We begin with a phenylalanine. It sits on a loop of the target, greasy and exposed, and four different residues of the starting binder rest against it. The target is a lipocalin-like domain-containing protein from Flavobacteriales, and the binder is a nanobody. Every structure here is modelled and every outcome is computed; when I speak of an effect on binding, I mean a prediction, not a measurement.

Here is the target: MKYLALLSLLATFALSSCNKYSEGPNFSLLTRKARITNDRVLESYTKDGTDLYDATYEMNLSIEKDGTYSKSIITPNLGQLQSTTSHGTWEFTESQASISLLEDGMLLGESYEIIMLKNNELKLRQTDFNNSDFDWKFYSN

And here is the nanobody we start from: EVQLVESGGGLVQAGESLRLSCAASGSVDDIISVGWYRQPPGKQREGVAAIFYADKAEYAESVKGRFAISKANAKNTVYLQMNSLRPEDTAVYYCKVNQPLKSYWGQGTQVTVSS

Here is the predicted structure of the unmutated complex.
């Protein structure tokens, strides 16, 4: 648990996946960017592994190659659906162990740790001040 | 729902220090990050400092080395220590609390730095 910062430094070791393409290290950097840029729908939402997903949550996350993102959260409110949307810019942080979403008009981004970045799946984590992990798992077509 | 009350603002001279407080109440579990923002006169609101997991703090470039953000979890309170204040730090300062699915803003506290 105290090693999340060390795991972030060891996720800098994910730059060593560039070593699997020994002839093109620059290609590996584009591969991570190509993987993160996608239109995604929330698949699961957990707190410390406990499923909090229910039919009242929908989240769409679009990350674009031009450095922009959009995020929409759809929740019911007293029998009606309400949508909250944010839009802004994104960037990798923490040597690509994290992503920052900077909403338009803000100067400090919201940070998410990247737990899984596959071609069609993305898992992001935020940890609260009580050390509970909130994981969002997304899928893309 | 989270309620936020900022305090500690006021009128100070350039070069002096001020400490802002933001007390959170209500549904204060599951806070992911807290931050301070400010709106200078005639300008848009801008981020000043934020704390994330493991007490990782980030600062706007204009305040690095002069401002320090901290929190006291037992009191559900976040602080902004503002040192070496300049007239351009004059603004309404707001705290923001983020939960996984929702964010909350305080009503703001005025800071005025005279030359």

Numbering simply runs along each chain, with no antibody scheme. Our phenylalanine is the target's Phe129, and the binder's Ile31, Val34, Ile51 and Lys71 lie against it. Ile31 also pairs with it backbone to backbone. Around it the surface is mixed. The target's Phe134 and Trp136 offer aromatic faces, touched by the binder's Ile32 and Pro100. Its Lys47 is positive and forms a salt bridge with the binder's Asp30, while its Asp128, Glu94 and Glu110 are negative. On another side, the binder's Phe52 lies over Gly109 and Ser111, and its Leu101 sits on Tyr45 and Tyr57. So there is grease to cover, there are charges to respect, and there are polar groups to satisfy. We change the binder step by step, always working on the incumbent, the best design so far.

Step one is Ala50Tyr + Tyr53Asn + Lys96Ile. In the incumbent, Ala50 in CDR2 only grazes the target's Leu108, Tyr53 in CDR2 lies on Thr127, and Lys96 in CDR3 just reaches Glu110. Predicted gain or loss? Neither, really: the result is level, and the incumbent stays. Tyr50 now covers Leu108, but Asn53 has only glancing contacts around Thr127, and Ile96 has no lasting contact. Perhaps the added aromatic surface at 50 offsets what is given up elsewhere; with three mutations together, we can't separate them.

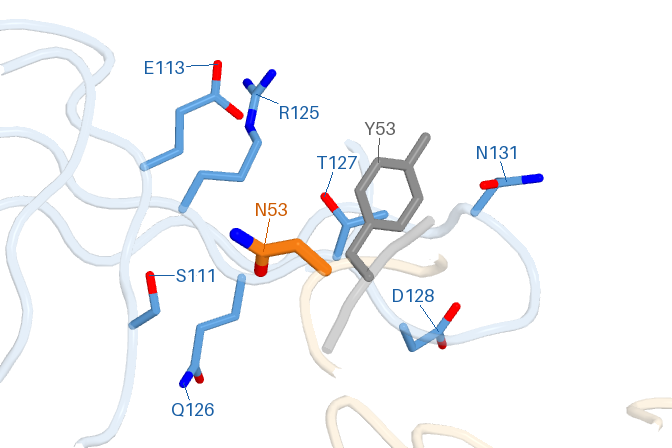
Close-up of Tyr53Asn, with the old side chain gray, the new one orange and target residues blue, including Gln126, Thr127 and Asn131. Here and below, any dashes link polar atoms that lie close in one sampled model; the discussion ignores those that don't recur across predictions.

Step two is Val34Tyr + Tyr53Leu. Val34, in CDR1, rests on the target's Phe129; Tyr53 again starts on Thr127. This time there is a predicted loss, and neither mutation is kept. Yet the contacts look generous: Tyr34 still meets Phe129, and Leu53 touches Thr127, Phe129 and Asn131. One possible reading is that leucine, purely greasy, is a poor partner for the polar Thr127 and Asn131, but the larger Tyr34 could equally be to blame.

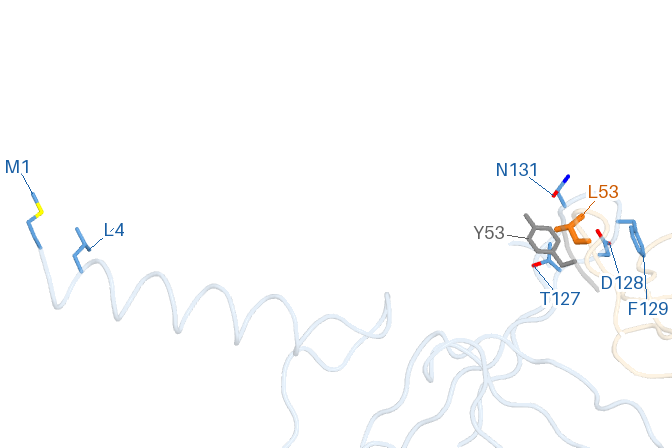
Close-up of Tyr53Leu beside the target's Thr127, Asp128, Phe129 and Asn131.

Step three combines Ile32Arg + Ile51Leu + Tyr53Leu. Ile32, in CDR1, sits against the target's Gln126, Asp128 and Phe134. Ile51, in CDR2, covers Phe129, and Tyr53 lies on Thr127. The outcome is a large predicted loss, so the incumbent is unchanged. Here the model can't place the new side chains with any confidence, and we have no reliable contacts to read. A plausible suspect is Arg32, which puts a charge where a greasy side chain had met Phe134, but the three mutations were never separated.

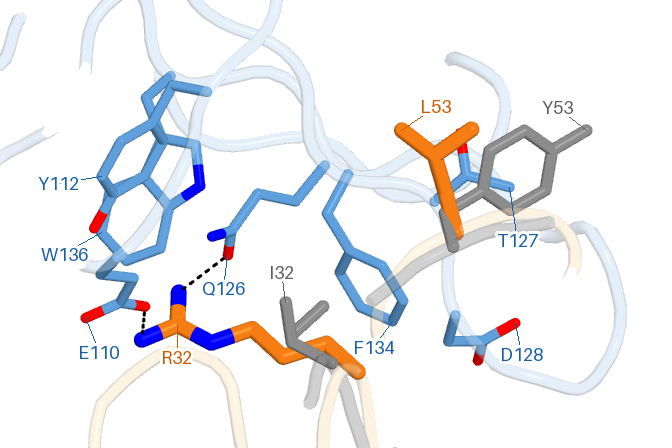
Close-up of Ile32Arg and Tyr53Leu near the target's Gln126, Thr127, Asp128 and Phe134.

Step four is Phe52Tyr + Lys102Tyr. Phe52, in CDR2, lies over the target's Gly109 and Ser111; Lys102, in CDR3, makes no lasting contact. We get a predicted gain, and both mutations enter the incumbent. The side chain of Tyr52 now hydrogen-bonds to the backbone of Gly109, while Tyr102 settles on Thr75. The likely reason is that tyrosine brings both a ring and a polar hydroxyl to a surface that can use both. The two changes share the credit.

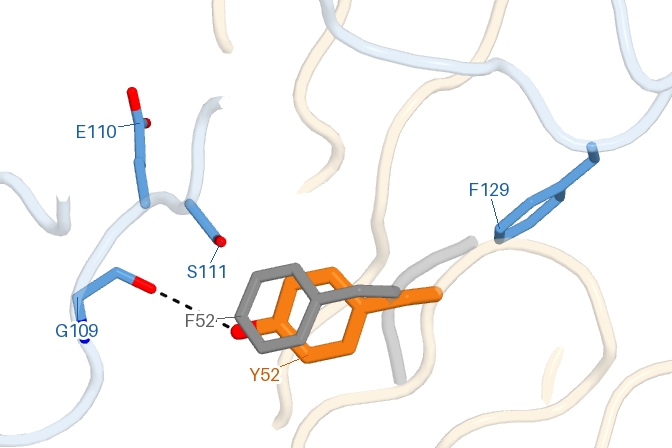
Close-up of Phe52Tyr beside the target's Gly109, Glu110, Ser111 and Phe129.

Step five is a single mutation, Ile32Leu. We already know the old residue's neighbours: the target's Gln126, Asp128 and Phe134. Predicted binding hardly moves, and the incumbent keeps its isoleucine. Leu32 touches the same three residues, as we might expect from two greasy side chains of equal size. Elsewhere, Tyr53 picks up a hydrogen bond to Asn131, and Tyr102 one to the backbone of Pro76, without a visible payoff.

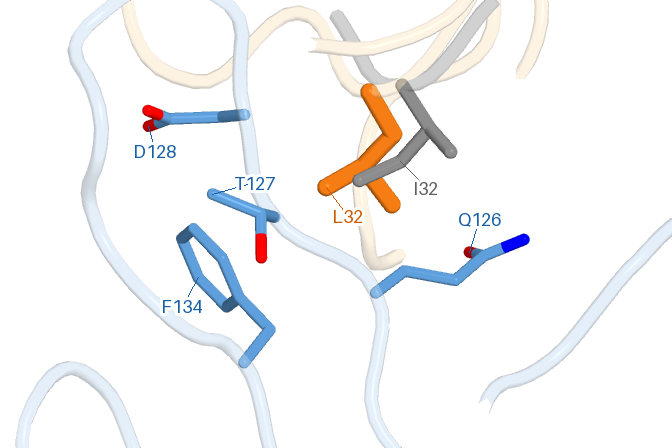
Close-up of Ile32Leu against the target's Gln126, Asp128 and Phe134.

Step six moves to CDR3 with Leu101Ile. In the incumbent, Leu101 nestles among the target's Tyr45, Tyr57 and Trp136. Again the prediction is a tie, and the leucine stays. Ile101 meets the same three aromatic residues. Shape differs a little between the two, size and greasiness hardly at all, which probably explains the tie.

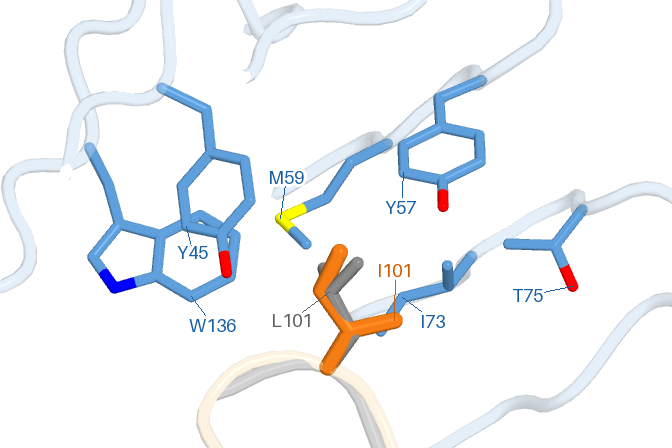
Close-up of Leu101Ile among the target's Tyr45, Tyr57 and Trp136.

Step seven is Ile32Phe + Tyr53Ser. Ile32 has its usual place by Gln126, Asp128 and Phe134, and Tyr53 its place on Thr127. The computation returns a predicted loss; the incumbent holds. Phe32 keeps all three neighbours, and Ser53 still meets Thr127. The one contact that disappears is further off, between the binder's Leu101 and the target's Tyr45. That is thin evidence, and the contacts don't tell us which mutation hurts.

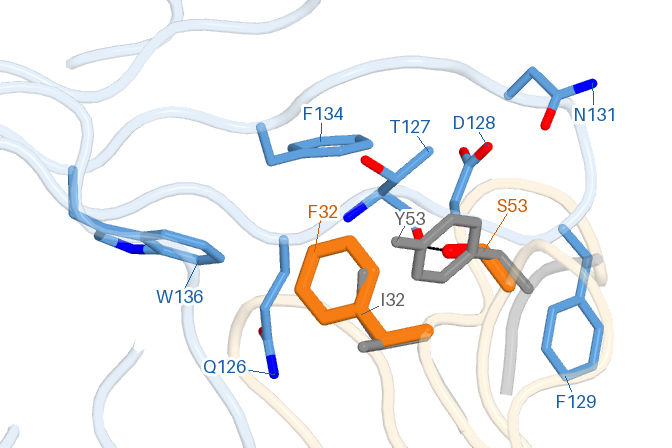
Close-up of Ile32Phe and Tyr53Ser by the target's Gln126, Thr127, Asp128 and Phe134.

Step eight is Val34Ile, in CDR1, where the valine rests on the target's Phe129. No real predicted change follows, and valine remains in the incumbent. Ile34 sits on Phe129 just as valine did. It is one carbon larger and equally greasy, so a near tie is unsurprising.

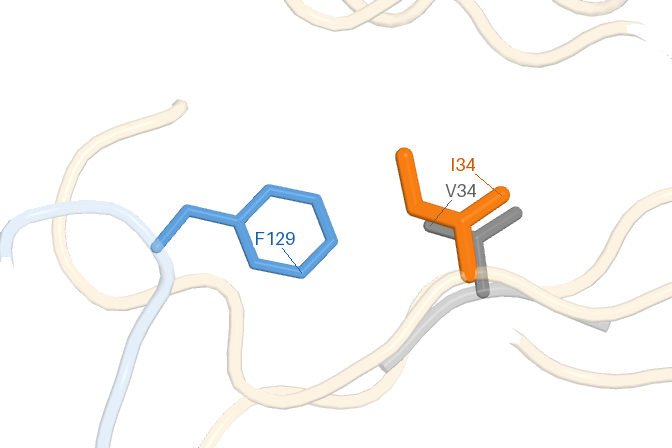
Close-up of Val34Ile against the target's Phe129.

Step nine is Ile32Leu + Pro100Asn + Leu101Ile. Two of these we have met alone. The third, Pro100 in CDR3, lies against the target's Tyr45, Phe134 and Trp136. Now there is a predicted gain, and all three mutations are carried forward. Asn100 hydrogen-bonds to Tyr45 and still rests on it, though it lets go of Phe134 and Trp136. Ile101 now touches Tyr45, Tyr57 and Thr75. In CDR2, Tyr52 switches its hydrogen bond from the backbone of Gly109 to that of Ser111, and Glu58 gains one to Ser111. Since Ile32Leu and Leu101Ile were each neutral alone, the polar Asn100 is the likelier source, but it was not tested by itself, and the combination may matter.

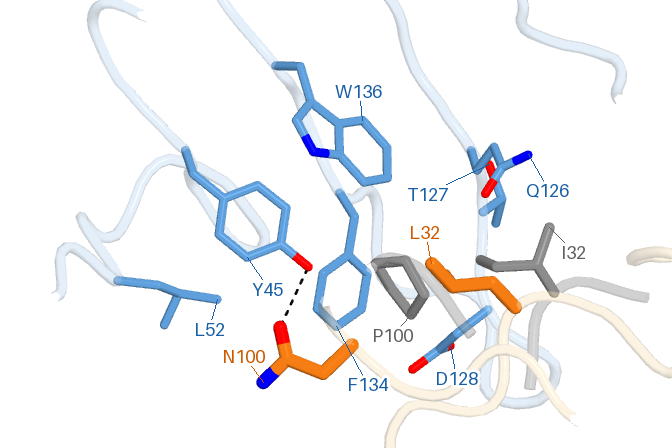
Close-up of Ile32Leu and Pro100Asn near the target's Tyr45, Asp128, Phe134 and Trp136.

Step ten is Asn98Arg, in CDR3. In the present incumbent, Asn98 has no lasting contact, although the target's Glu110 is nearby. An arginine facing a glutamate: what would you guess? The answer is a predicted loss, and asparagine stays. Arg98 does form the salt bridge with Glu110, and a hydrogen bond to Gln126. But Tyr52 leaves Ser111 for the backbone of Gly109, and Glu58 loses its hydrogen bond to Ser111. My inference is that the new charge pair doesn't repay what is lost around Ser111.

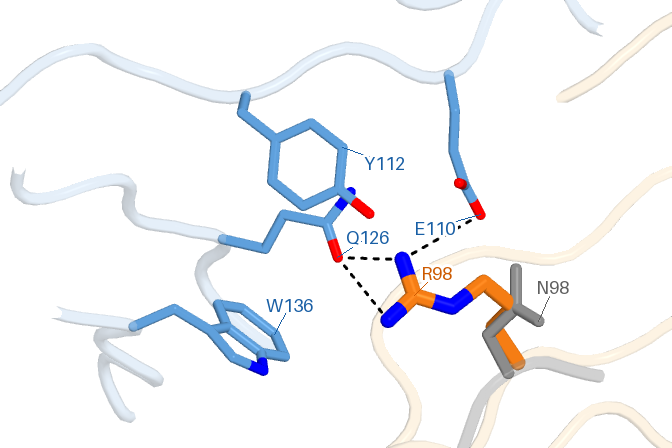
Close-up of Asn98Arg near the target's Glu110 and Gln126.

Step eleven is Tyr52Ser, in CDR2. Tyr52 hydrogen-bonds to the backbone of Ser111 and lies against that residue. The mutation brings a predicted loss, and tyrosine is retained. Ser52 only brushes Phe129. Serine has a hydroxyl too, but it is much smaller and has no ring, so it probably can't replace what tyrosine does here. As a single mutation, this is fairly direct evidence for Tyr52.

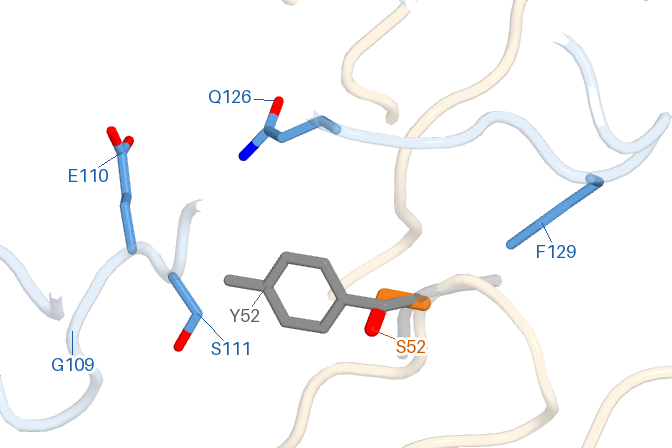
Close-up of Tyr52Ser near the target's Gly109, Ser111 and Phe129.

Step twelve is Tyr53Gly, also in CDR2. Tyr53 is now well connected: it lies on the target's Thr127 and Asn131 and hydrogen-bonds to Asn131. Glycine removes the whole side chain. And yet we see a predicted gain, so Gly53 joins the incumbent. The backbone of Gly53 now hydrogen-bonds with the backbone of Thr127, while Leu32 loses its contact with Gln126. Perhaps, without a bulky side chain, the loop can come close enough for backbone to meet backbone.

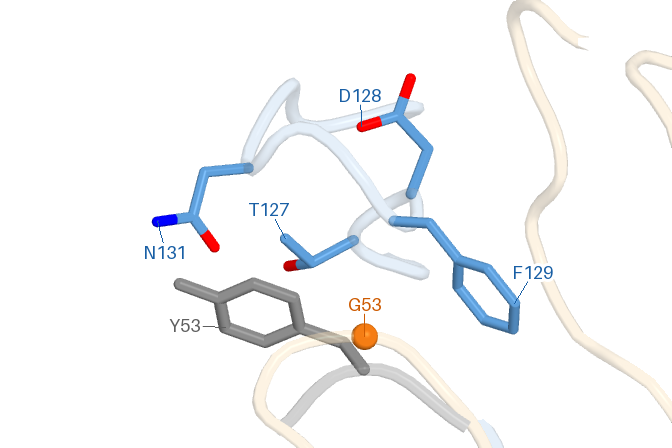
Close-up of Tyr53Gly beside the target's Thr127, Asp128, Phe129 and Asn131.

Step thirteen is Asp30Asn + Asn98Arg. Asp30, in CDR1, forms the salt bridge with the target's Lys47 and touches Phe134, but it also sits close to the like-charged Asp128. Asn98 still has no lasting contact. The result is a large predicted loss; neither mutation is kept. Asn30 holds Lys47 by a hydrogen bond and stays on Phe134, and Arg98 again pairs with Glu110 and reaches Gln126. Glu58 loses its hydrogen bond to Ser111. These contacts don't account for a drop of this size.

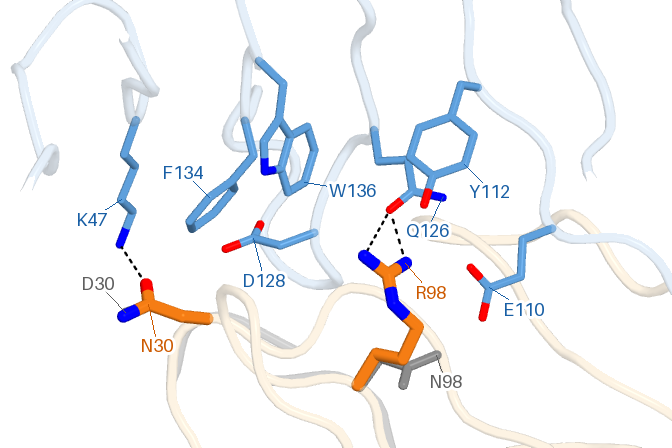
Close-up of Asp30Asn and Asn98Arg near the target's Lys47, Glu110, Gln126 and Asp128.

Step fourteen is Ile31Val + Ser33Val + Tyr52Val. Ile31, in CDR1, lies on Phe129 and pairs with its backbone; Ser33 merely brushes Phe129; Tyr52 is bound to Ser111. Another large predicted loss, and the incumbent stands. Val31 keeps both of its contacts with Phe129, and Val33 adds only a light touch on Gln126. Val52, however, has no hydroxyl and barely reaches Ser111. That would fit the loss seen with Ser52, although three mutations came together here.

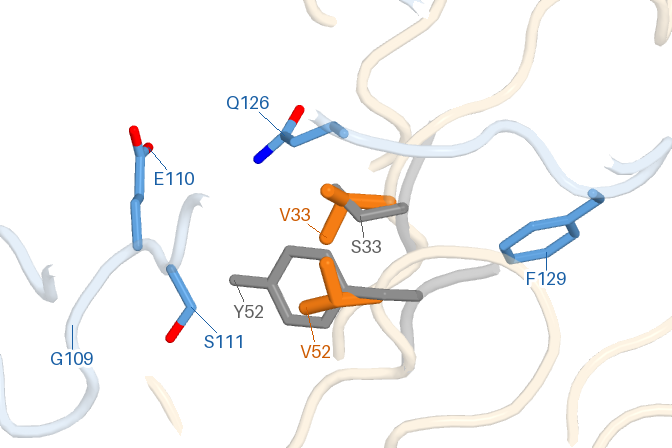
Close-up of Ser33Val and Tyr52Val near the target's Gly109, Ser111, Gln126 and Phe129.

Step fifteen is Ala54Asp, in CDR2, where the alanine has no lasting contact with the target. The prediction is essentially flat, and alanine stays. Asp54 makes only slight contact with Thr127. Around it, small gains and losses trade places: Tyr52 reaches Gln126, while Glu58 gives up its hydrogen bond to Ser111. A side chain that hardly meets the target probably has little to say, charged or not.

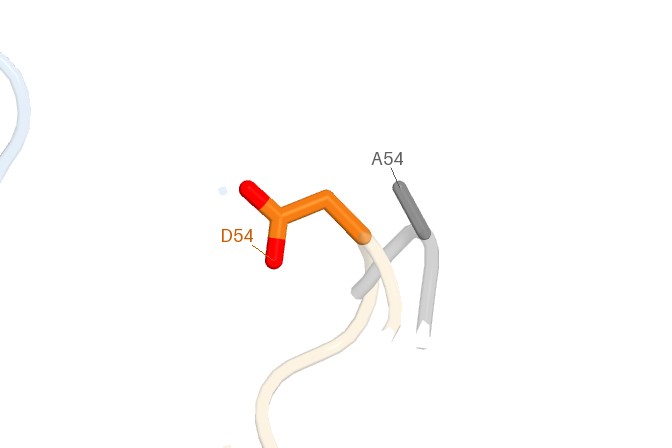
Close-up of Ala54Asp, where no target residue is close enough to be drawn.

Step sixteen is Gly53Pro. Gly53 contributes its backbone hydrogen bond with the target's Thr127. Proline brings a large predicted loss, and glycine is kept. Pro53 lies on Asp128 and Phe129, but the bond with Thr127 is gone. So are Val34's contact with Phe129 and Tyr52's contacts with Ser111. Proline's backbone is stiffer than glycine's and has no N–H, which likely makes it a poor substitute where the backbone itself does the work.

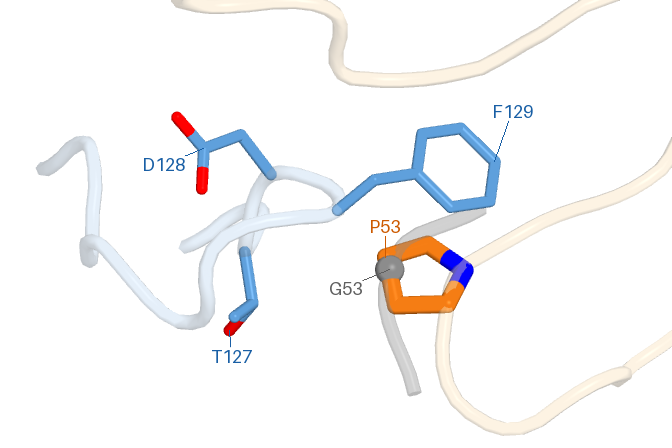
Close-up of Gly53Pro near the target's Thr127, Asp128 and Phe129.

Step seventeen is Asp30Asn + Val34Ile + Asn98Arg: the pair from step thirteen, plus the isoleucine from step eight. The old contacts are Asp30 with Lys47 and Phe134, Val34 with Phe129, and none that lasts for Asn98. Predicted binding is about level, and the incumbent stays. Asn30 and Arg98 make much the same contacts as before, and Ile34 rests on Phe129. So adding Val34Ile goes with recovery of a large loss, though alone it did nothing. The contacts don't explain why.

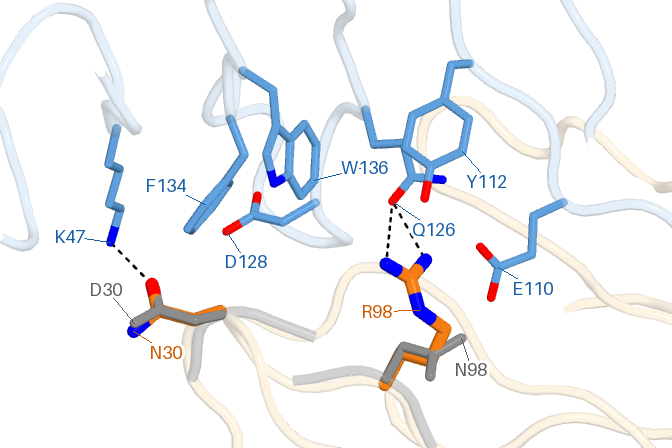
Close-up of Asp30Asn and Asn98Arg near the target's Lys47, Glu110, Gln126 and Asp128.

That closes the series, and the best design is the incumbent from step twelve. It carries Ile32Leu, Phe52Tyr, Tyr53Gly, Pro100Asn, Leu101Ile and Lys102Tyr, with a large predicted gain over the start.

The final binder sequence: EVQLVESGGGLVQAGESLRLSCAASGSVDDILSVGWYRQPPGKQREGVAAIYGADKAEYAESVKGRFAISKANAKNTVYLQMNSLRPEDTAVYYCKVNQNIYSYWGQGTQVTVSS

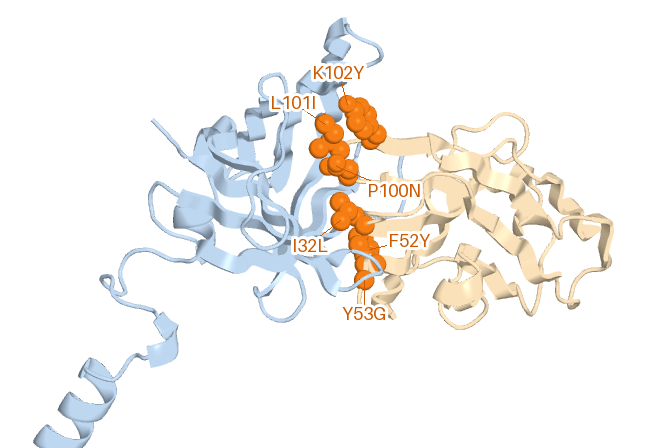
The whole final complex, target pale blue and binder pale orange, with the side chains that differ from the start as orange spheres.

So what does this target want from a binder? Around Phe129, the predictions favor compact, greasy side chains: Ile31, and valine or isoleucine at 34. At 32, next to Phe134, leucine and isoleucine serve equally well; arginine and phenylalanine appeared only in losing combinations. At 52, they favor tyrosine, whose side chain reaches the backbone of Ser111; serine lost alone, and valine lost in company. At 53, they favor glycine, whose backbone meets Thr127; proline is the clearest thing to avoid, and leucine fared badly in both its combinations. In CDR3, a polar Asn100 on Tyr45 looks favorable, with a greasy leucine or isoleucine beside it at 101 and perhaps a tyrosine at 102, though 100 and 102 were never tested alone. Asp30 suits Lys47, but its replacement was never isolated. Finally, be wary of chasing Glu110 with an arginine at 98: the salt bridge forms in the model, yet in none of three attempts does it bring a predicted gain. A new contact is worth only what it leaves intact around it.